The target is the flagellar protein FlgN from Gammaproteobacteria.

Target sequence: MKDLISLLDKTTSLTLELLDVLSEERAALSQQDITILETVIEKKLGVAQALQAIDPQRDNVLAKLGAAPGATGIEALLATHADQQLTDSWQALCDASLRCKEENLLVGTMIRKNKLVTDQALQVLRKGSIETGQTYSANGITAGQSRSSPLGKA

Starting minibinder: SRRQRARIRSAIDSLKAGSEGGSPAERARVAKLERAFEAYEARAEEIEDEEDERVRSALLDVAEAANELSWLILVILLGPEDVHRAFERFLR

The two are predicted to dock like this:
């Protein structure tokens, strides 16, 4: 169906845009530039919203073709129809999506690493604000690190 | 702000330079001002450093949630990895 192929091609374009934004996100996390990271997250959520909006459109087209929703319906159509354009469009989307999944995993790992570093820095800063004279390292680790305040202090 | 503190530091430095030929009382007053401002600077920087890291922590929480949403969106598009790989082998 021509409408389904057009929708898959649109989805592939958005997925490749998401891949580009994910690459920008990785660079922003490496540079630790909060202004850049904030901007990249806004772009990412815009692309994510556009991709999410595809789901009901795709499922409506699939229902008109007598197919199940989602990838299950598309793969059923490919199994029962010899349509080279649909096959090519679906393969392009699958390839783009796999590349995005790989990049998204890398970004997730970097986010978790950055969270650990930030949590360590906060622990040292809070200890420093209680104890006078302590010098703070950009690495968040100091040889003179003293005991933190008791837990549960309000 | 850091910009305002830099301006105040510059003014104190000018007062110090101008007091070098002044009375002991004038030099003592400028020294007291300098010590008080240095204590303020140290405390303000500690507070600002903590606030910067708290903002970074909060933004990283948003980044993590967005990362999880992106993963779900990609899973919904194509379904489980096993289904895609089985289909790819069939077409090849």
């Amino acid at each position: 169906m021509k409408d389904l192929i057009s929708l898959l091609d649109k989805t592939t374009s958005l997925t490749l845009e998401l891949l580009d934004v994910l690459s920008e996100e990785r660079a922003a996390l490496s540079q630790q530039d909060i202004t850049i990271l904030e901007t990249v997250i806004e772009k990412k959520l815009g692309v994510a919203q556009a991709l999410q909006a595809i789901d009901p459109q795709r499922d409506n087209v699939l229902a008109k073709l007598g197919a199940a929703p989602g990838a299950t319906g598309i793969e059923a159509l490919l199994a029962t129809h010899a349509d080279q354009q649909l096959t090519d469009s679906w393969q392009a989307l699958c390839d783009a999506s796999l590349r995005c999944k790989e990049e998204n995993l890398l970004v997730g790992t970097m986010i978790r690493k950055n969270k650990l570093v930030t949590d360590q820095a906060l622990q040292v800063l809070r200890k420093g604000s209680i104890e006078t004279g302590q010098t703070y390292s950009a690495n968040g680790i100091t040889a003179g690190q003293s005991r933190s305040s008791p837990l549960g202090k309000a | 702000s850091r910009r305002q503190r830099a301006r105040i530091r510059s003014a104190i430095d000018s007062l110090k330079a101008g007091s070098e030929g002044g009375s002991p009382a004038e030099r003592a007053r400028v020294a007291k001002l300098e010590r008080a401002f240095e204590a303020y600077e140290a405390r303000a920087e500690e507070i600002e450093d903590e606030e910067d890291e708290r903002v970074r922590s909060a933004l990283l929480d948003v980044a993590e949630a967005a990362n999880e949403l992106s993963w779900l969106i990609l899973v919904i598009l194509l379904g489980p990895e096993d289904v895609h790989r089985a289909f790819e082998r069939f077409l090849r």

Every structure here is computed, and every binding outcome is inferred from those models rather than measured.

The first candidate, E46L+F87N, leaves predicted binding unchanged. Binder E46 only grazes the target around L125, as does the leucine, and position 87 makes no lasting contact either way. The starting design remains the current lead.

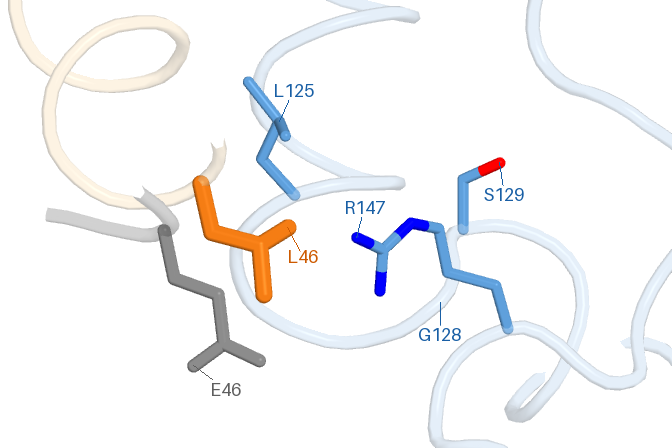
E46L beside target L125, G128 and S129, with the old side chain gray, the new one orange and target residues blue. In every panel, a dashed line is a polar contact in that particular model; the text follows the consensus of the predictions, so the two can differ.

D49F+L91Y is predicted to be tolerated, without gain. Phenylalanine rests on target L125 as the aspartate did, and position 91 stays off the interface. Binder E50 loses its salt bridge to target R126, which suggests that this pair matters little.

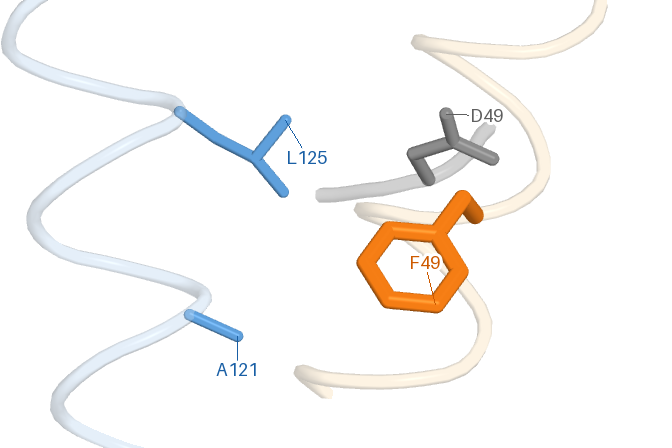
D49F with target A121 and L125.

With A66D+G79L, predicted binding is greatly reduced. Binder A66 lightly touches target K44 and L45, and the loop residue G79 brushes target K101, but the candidate cannot be placed reliably. A buried charge or the loss of a flexible glycine could each be responsible.

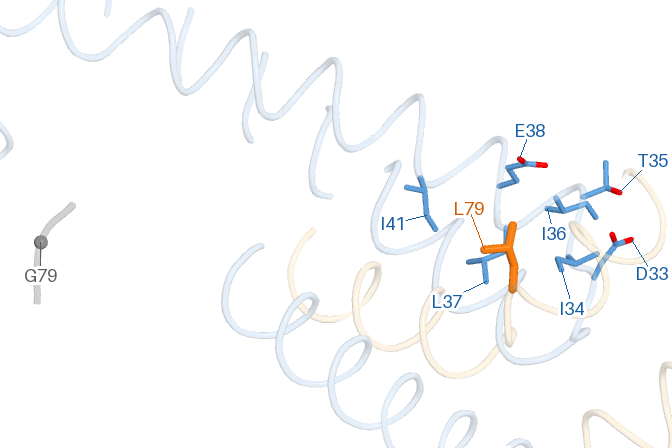
G79L overlaid on the lead's pose, with target I34, L37, E38 and I41.

N67L+L74W is a much poorer predicted binder. In the lead's third helix, N67 hydrogen bonds to target N104, including its backbone, and L74 fits against target L18, C100 and K101. No dependable binding mode survives. Leucine cannot make the amide's hydrogen bonds and tryptophan may be too large, though the two effects cannot be separated.

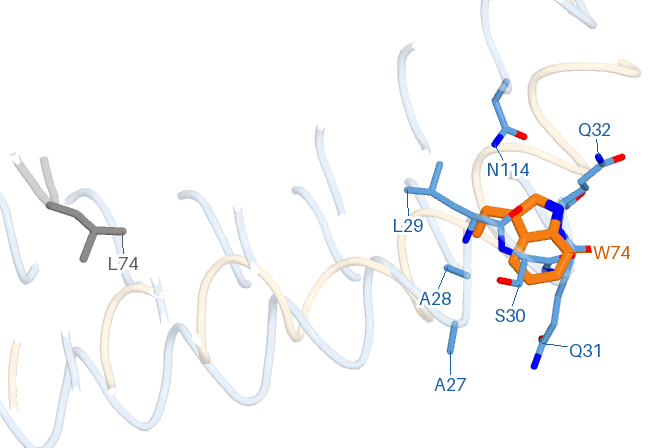
L74W overlaid on the lead's pose, with target L29, Q32 and N114.

R43H+L78Q greatly improves predicted binding. Binder L78 lay against target W90, L93, C94 and S97, whereas glutamine merely skims target A71, and position 43 gives up a faint contact with target S129. The binder shifts, losing its salt bridge to target R126 and gaining contacts at its N terminus: S1 and R5 engage target E38, and Q4 hydrogen bonds to target T39. The benefit plausibly comes from this reseating, but neither edit can be credited alone. Both are carried forward in the new lead.

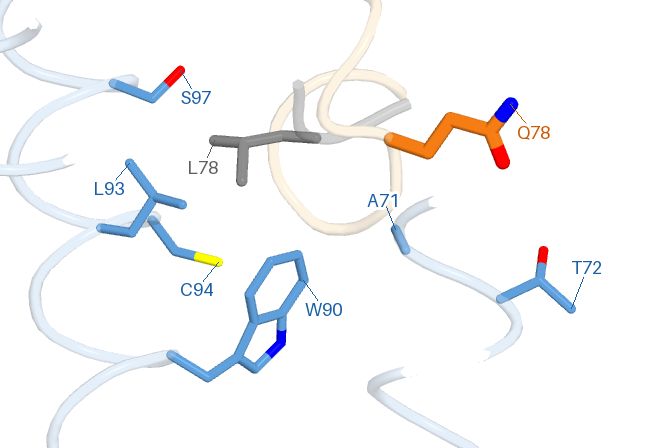
L78Q with target A71, W90, L93, C94 and S97.

D52N+R54K is predicted to be severely damaging. Position 52 has no persistent contact before or after, and either basic residue at 54 only grazes the target near L122. Binder R56 moves from target I34 to T118, but such small changes do not explain the size of the loss.

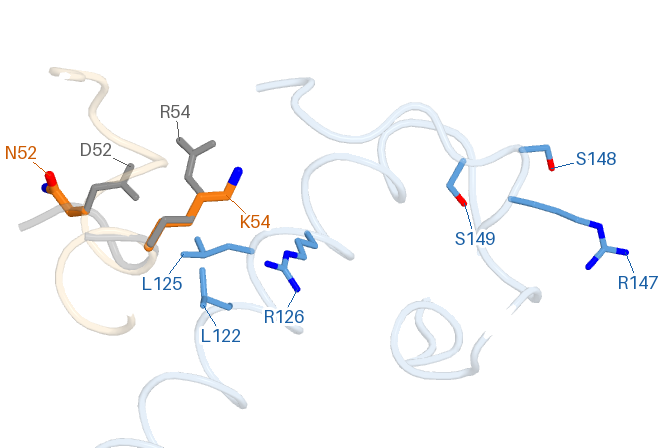
D52N+R54K with target L122, L125 and R126.

Predicted binding is reduced by L15P+E50D. Binder L15 sits against target A48, Q49 and Q52, and binder E50 hydrogen bonds to target T35; neither replacement keeps these contacts. Proline probably also distorts the first helix, since its neighbours A11 and S14 lose their packing too.

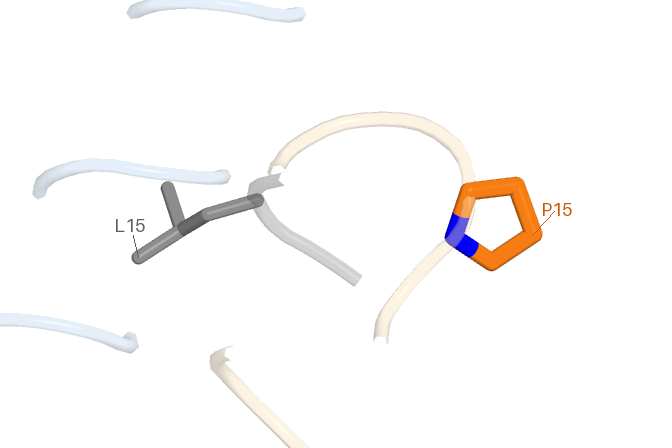
L15P, with the lead superimposed on the candidate's pose.

A11D+E50W leaves predicted binding about where it was. The aspartate keeps alanine's contact with target L45 and adds a hydrogen bond to the backbone of target G46. Tryptophan trades a hydrogen bond for packing across target I34, T35 and E38. The added contact brings no clear benefit, and neither edit is kept.

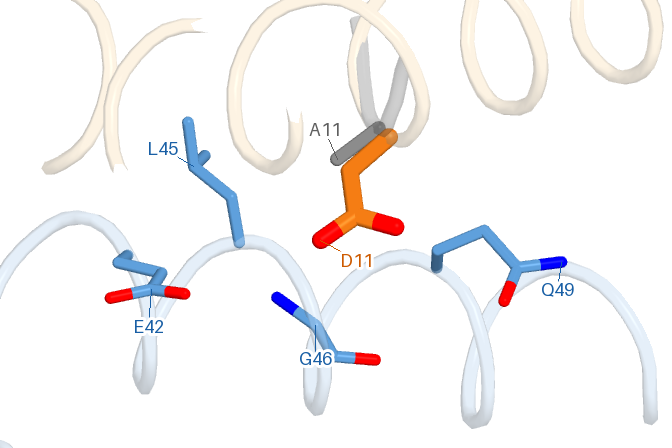
A11D with target E42, L45, G46 and Q49.

E46I+L59K makes a far poorer predicted binder. Position 46 is off the interface, but binder L59 nestles among target I34, L37, E38 and I41. Lysine keeps the first two and hydrogen bonds to the backbone of target I34, yet loses the other two. Placing a charge in this largely hydrophobic patch is the likely cost.

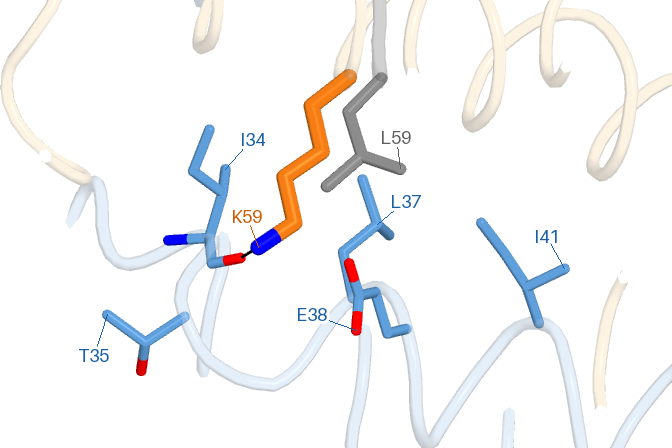
L59K among target I34, L37, E38 and I41.

Q4E+E26L is predicted to be neutral. Glutamate at 4 retains the hydrogen bond to target T39, although it lies close to the like charges of target E38 and E42. Leucine at 26 loses a hydrogen bond to target Q52. A new salt bridge from binder D82 to target K101 may compensate, and the lead stands.

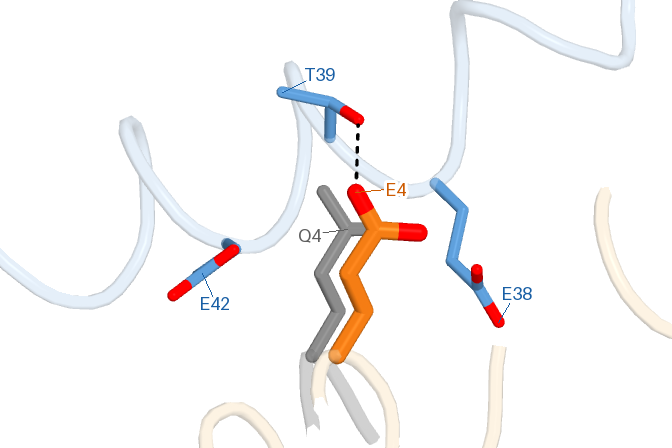
Q4E with target E38, T39 and E42.

For E64K+Q78E, predicted binding is essentially unchanged. Reversing the charge at 64 removes a salt bridge to target K115, which picks up a hydrogen bond from binder S57, so that bridge appears dispensable. Glutamate at 78 just skims target A71, as glutamine did.

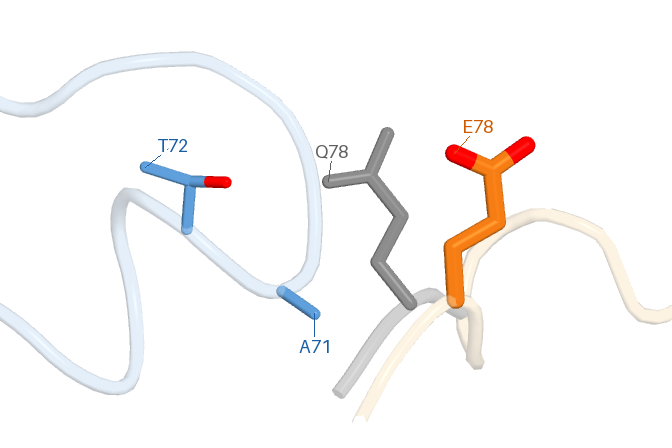
Q78E near target A71 and T72.

Y40N+E88I sharply reduces predicted binding. Binder Y40, on the second helix, both leans on target E38 and hydrogen bonds to it; the shorter asparagine does neither. The binder shifts, and its S1, R5 and Q4 release target E38 and T39. Since position 88 makes no regular contact, the likelier explanation is that the tyrosine braces this polar cluster.

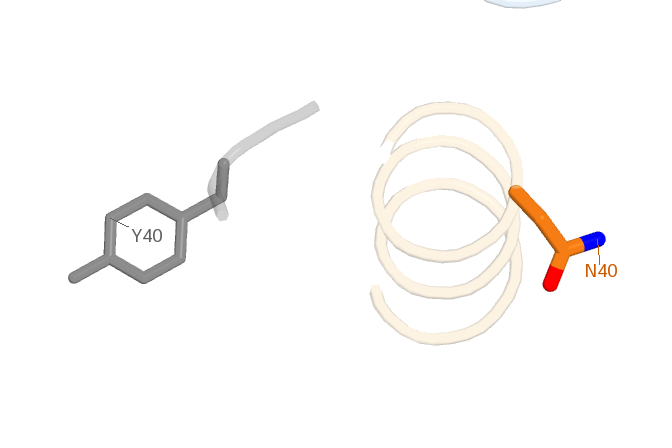
Y40N, with the lead superimposed on the candidate's pose.

R7A+E26F is predicted to be tolerated, and is not retained. Alanine still touches target E42 without arginine's salt bridge, and phenylalanine replaces a hydrogen bond to target Q52 with packing. Neither polar interaction seems essential.

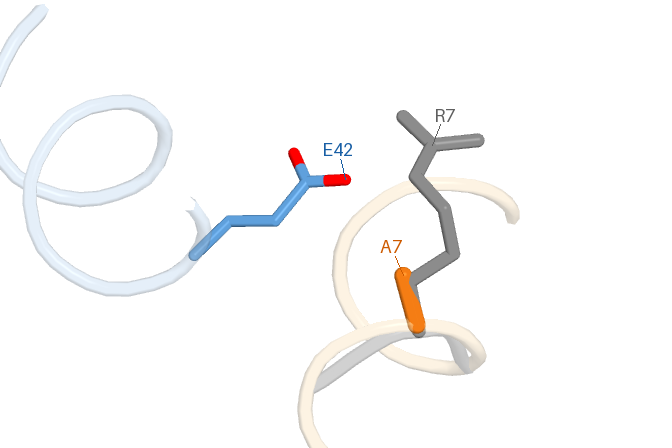
R7A beside target E42.

S70V+Q78T is a better predicted binder. Serine at 70 hardly reached target K44 and N104, whereas valine packs against both. Threonine at 78 recovers the target W90, L93, C94 and S97 patch that leucine once occupied, and adds hydrogen bonds to target S97 and K101. Its methyl and hydroxyl groups seem well matched to this mixed surface. The pose adjusts, bringing binder L77 onto target L51 and the backbone of binder G79 to target K101. The edits share the credit, and both enter the current lead.

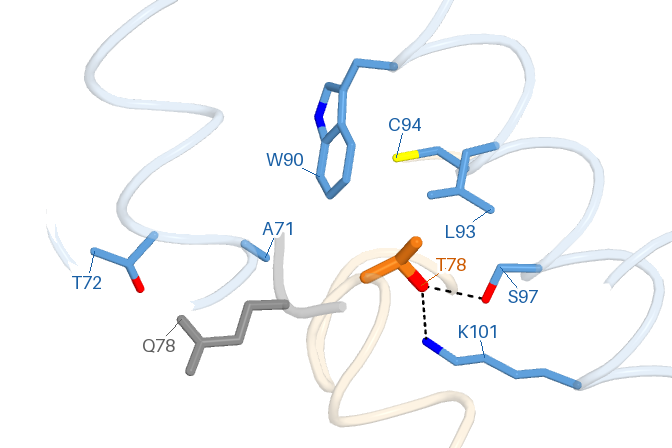
Q78T with target W90, L93, C94, S97 and K101.

With L15D+I73M, predicted binding is strongly reduced. Of leucine's three partners, aspartate holds only target Q49, while methionine at 73 preserves the contacts with target A48 and L51 and adds Q52. Farther away, binder R5 loses its salt bridge to target E38. Lost hydrophobic packing at 15 looks the more probable cause.

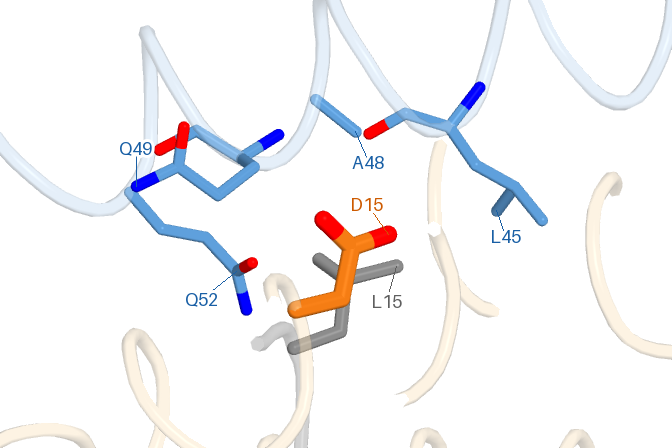
L15D with target L45, A48, Q49 and Q52.

L15A+E64F is predicted to be highly damaging. Alanine at 15 no longer reaches the target, and phenylalanine at 64 leaves target K115 for I111 and R112. The binder moves, regaining contacts at target L125 and R126 while its N terminus lets go of target E38 and T39. This fits L15 anchoring the first helix, although the phenylalanine may contribute.

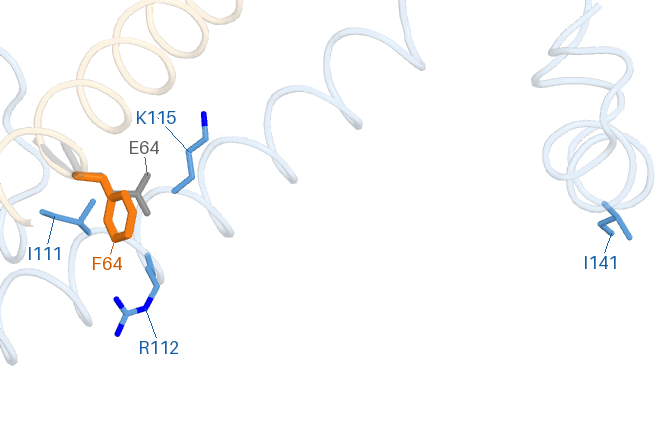
E64F with target I111, R112 and K115.

D61V+N67D gives a much poorer predicted binder. In the lead, binder D61 forms a salt bridge with target K115, and binder N67 bonds to target N104 while resting on target I111. The candidate finds no convincing docked position. Aspartate has asparagine's shape but carries a charge and lacks its side-chain donor, which may matter alongside the removal of the bridge.

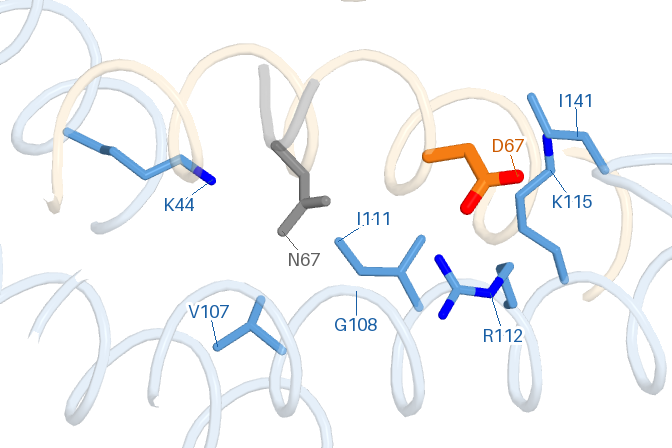
N67D overlaid on the lead's pose, with target K44, V107, G108 and I111.

Predicted binding is also greatly reduced by R7N+N67R. The edits replace the partners of target E42 and N104, and the modelled complex is too uncertain to show new contacts. Because alanine was tolerated at 7, suspicion falls on position 67, where arginine is probably too long for the asparagine's site.

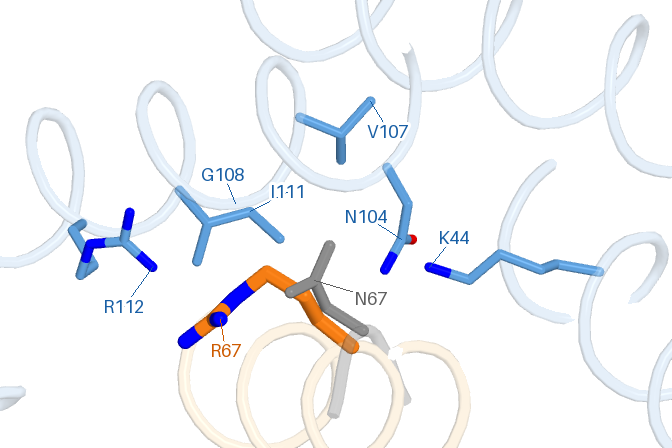
N67R overlaid on the lead's pose, with target K44, N104, G108 and I111.

The best design overall is the S70V+Q78T candidate, which carries R43H+S70V+L78T relative to the start. It is a far better predicted binder than the starting design, with a confidently modelled interface.

Final sequence: SRRQRARIRSAIDSLKAGSEGGSPAERARVAKLERAFEAYEAHAEEIEDEEDERVRSALLDVAEAANELVWLILVILTGPEDVHRAFERFLR

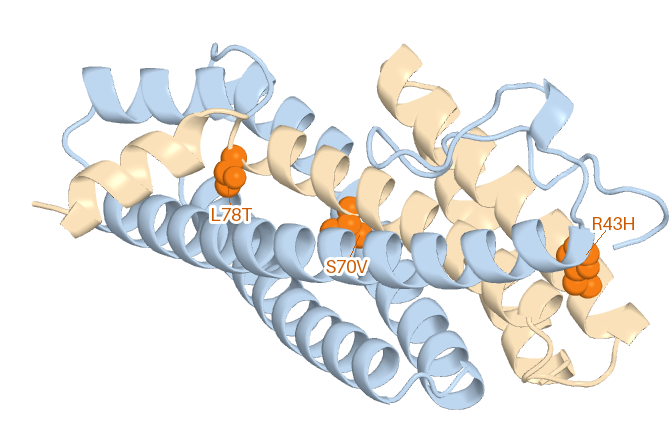
The final complex, with the target pale blue, the binder pale orange and the side chains of R43H+S70V+L78T as orange spheres.

Against FlgN, the predictions favor a largely hydrophobic helical face with a few precisely placed polar groups. On the binder's third helix, that means leucine at 59 against target I34, L37 and I41, and asparagine at 67 hydrogen bonding to target N104. Valine at 70 is favored together with threonine at 78, which both packs and hydrogen bonds around target S97. The other helices appear to hold the pose, through leucine at 15 against target A48, Q49 and Q52, and through binder Y40, S1 and R5 gathered on target E38.

Since the edits all come in pairs, these assignments are inferences, best supported at 15 and 67. The predictions argue against replacing either residue, putting a charge at 59 or shortening Y40, and they counsel caution at binder A66, G79, L74, D52 and R54. They are more permissive at binder positions 4, 7, 11 and 26, where individual polar contacts can be added or traded with little change in predicted binding.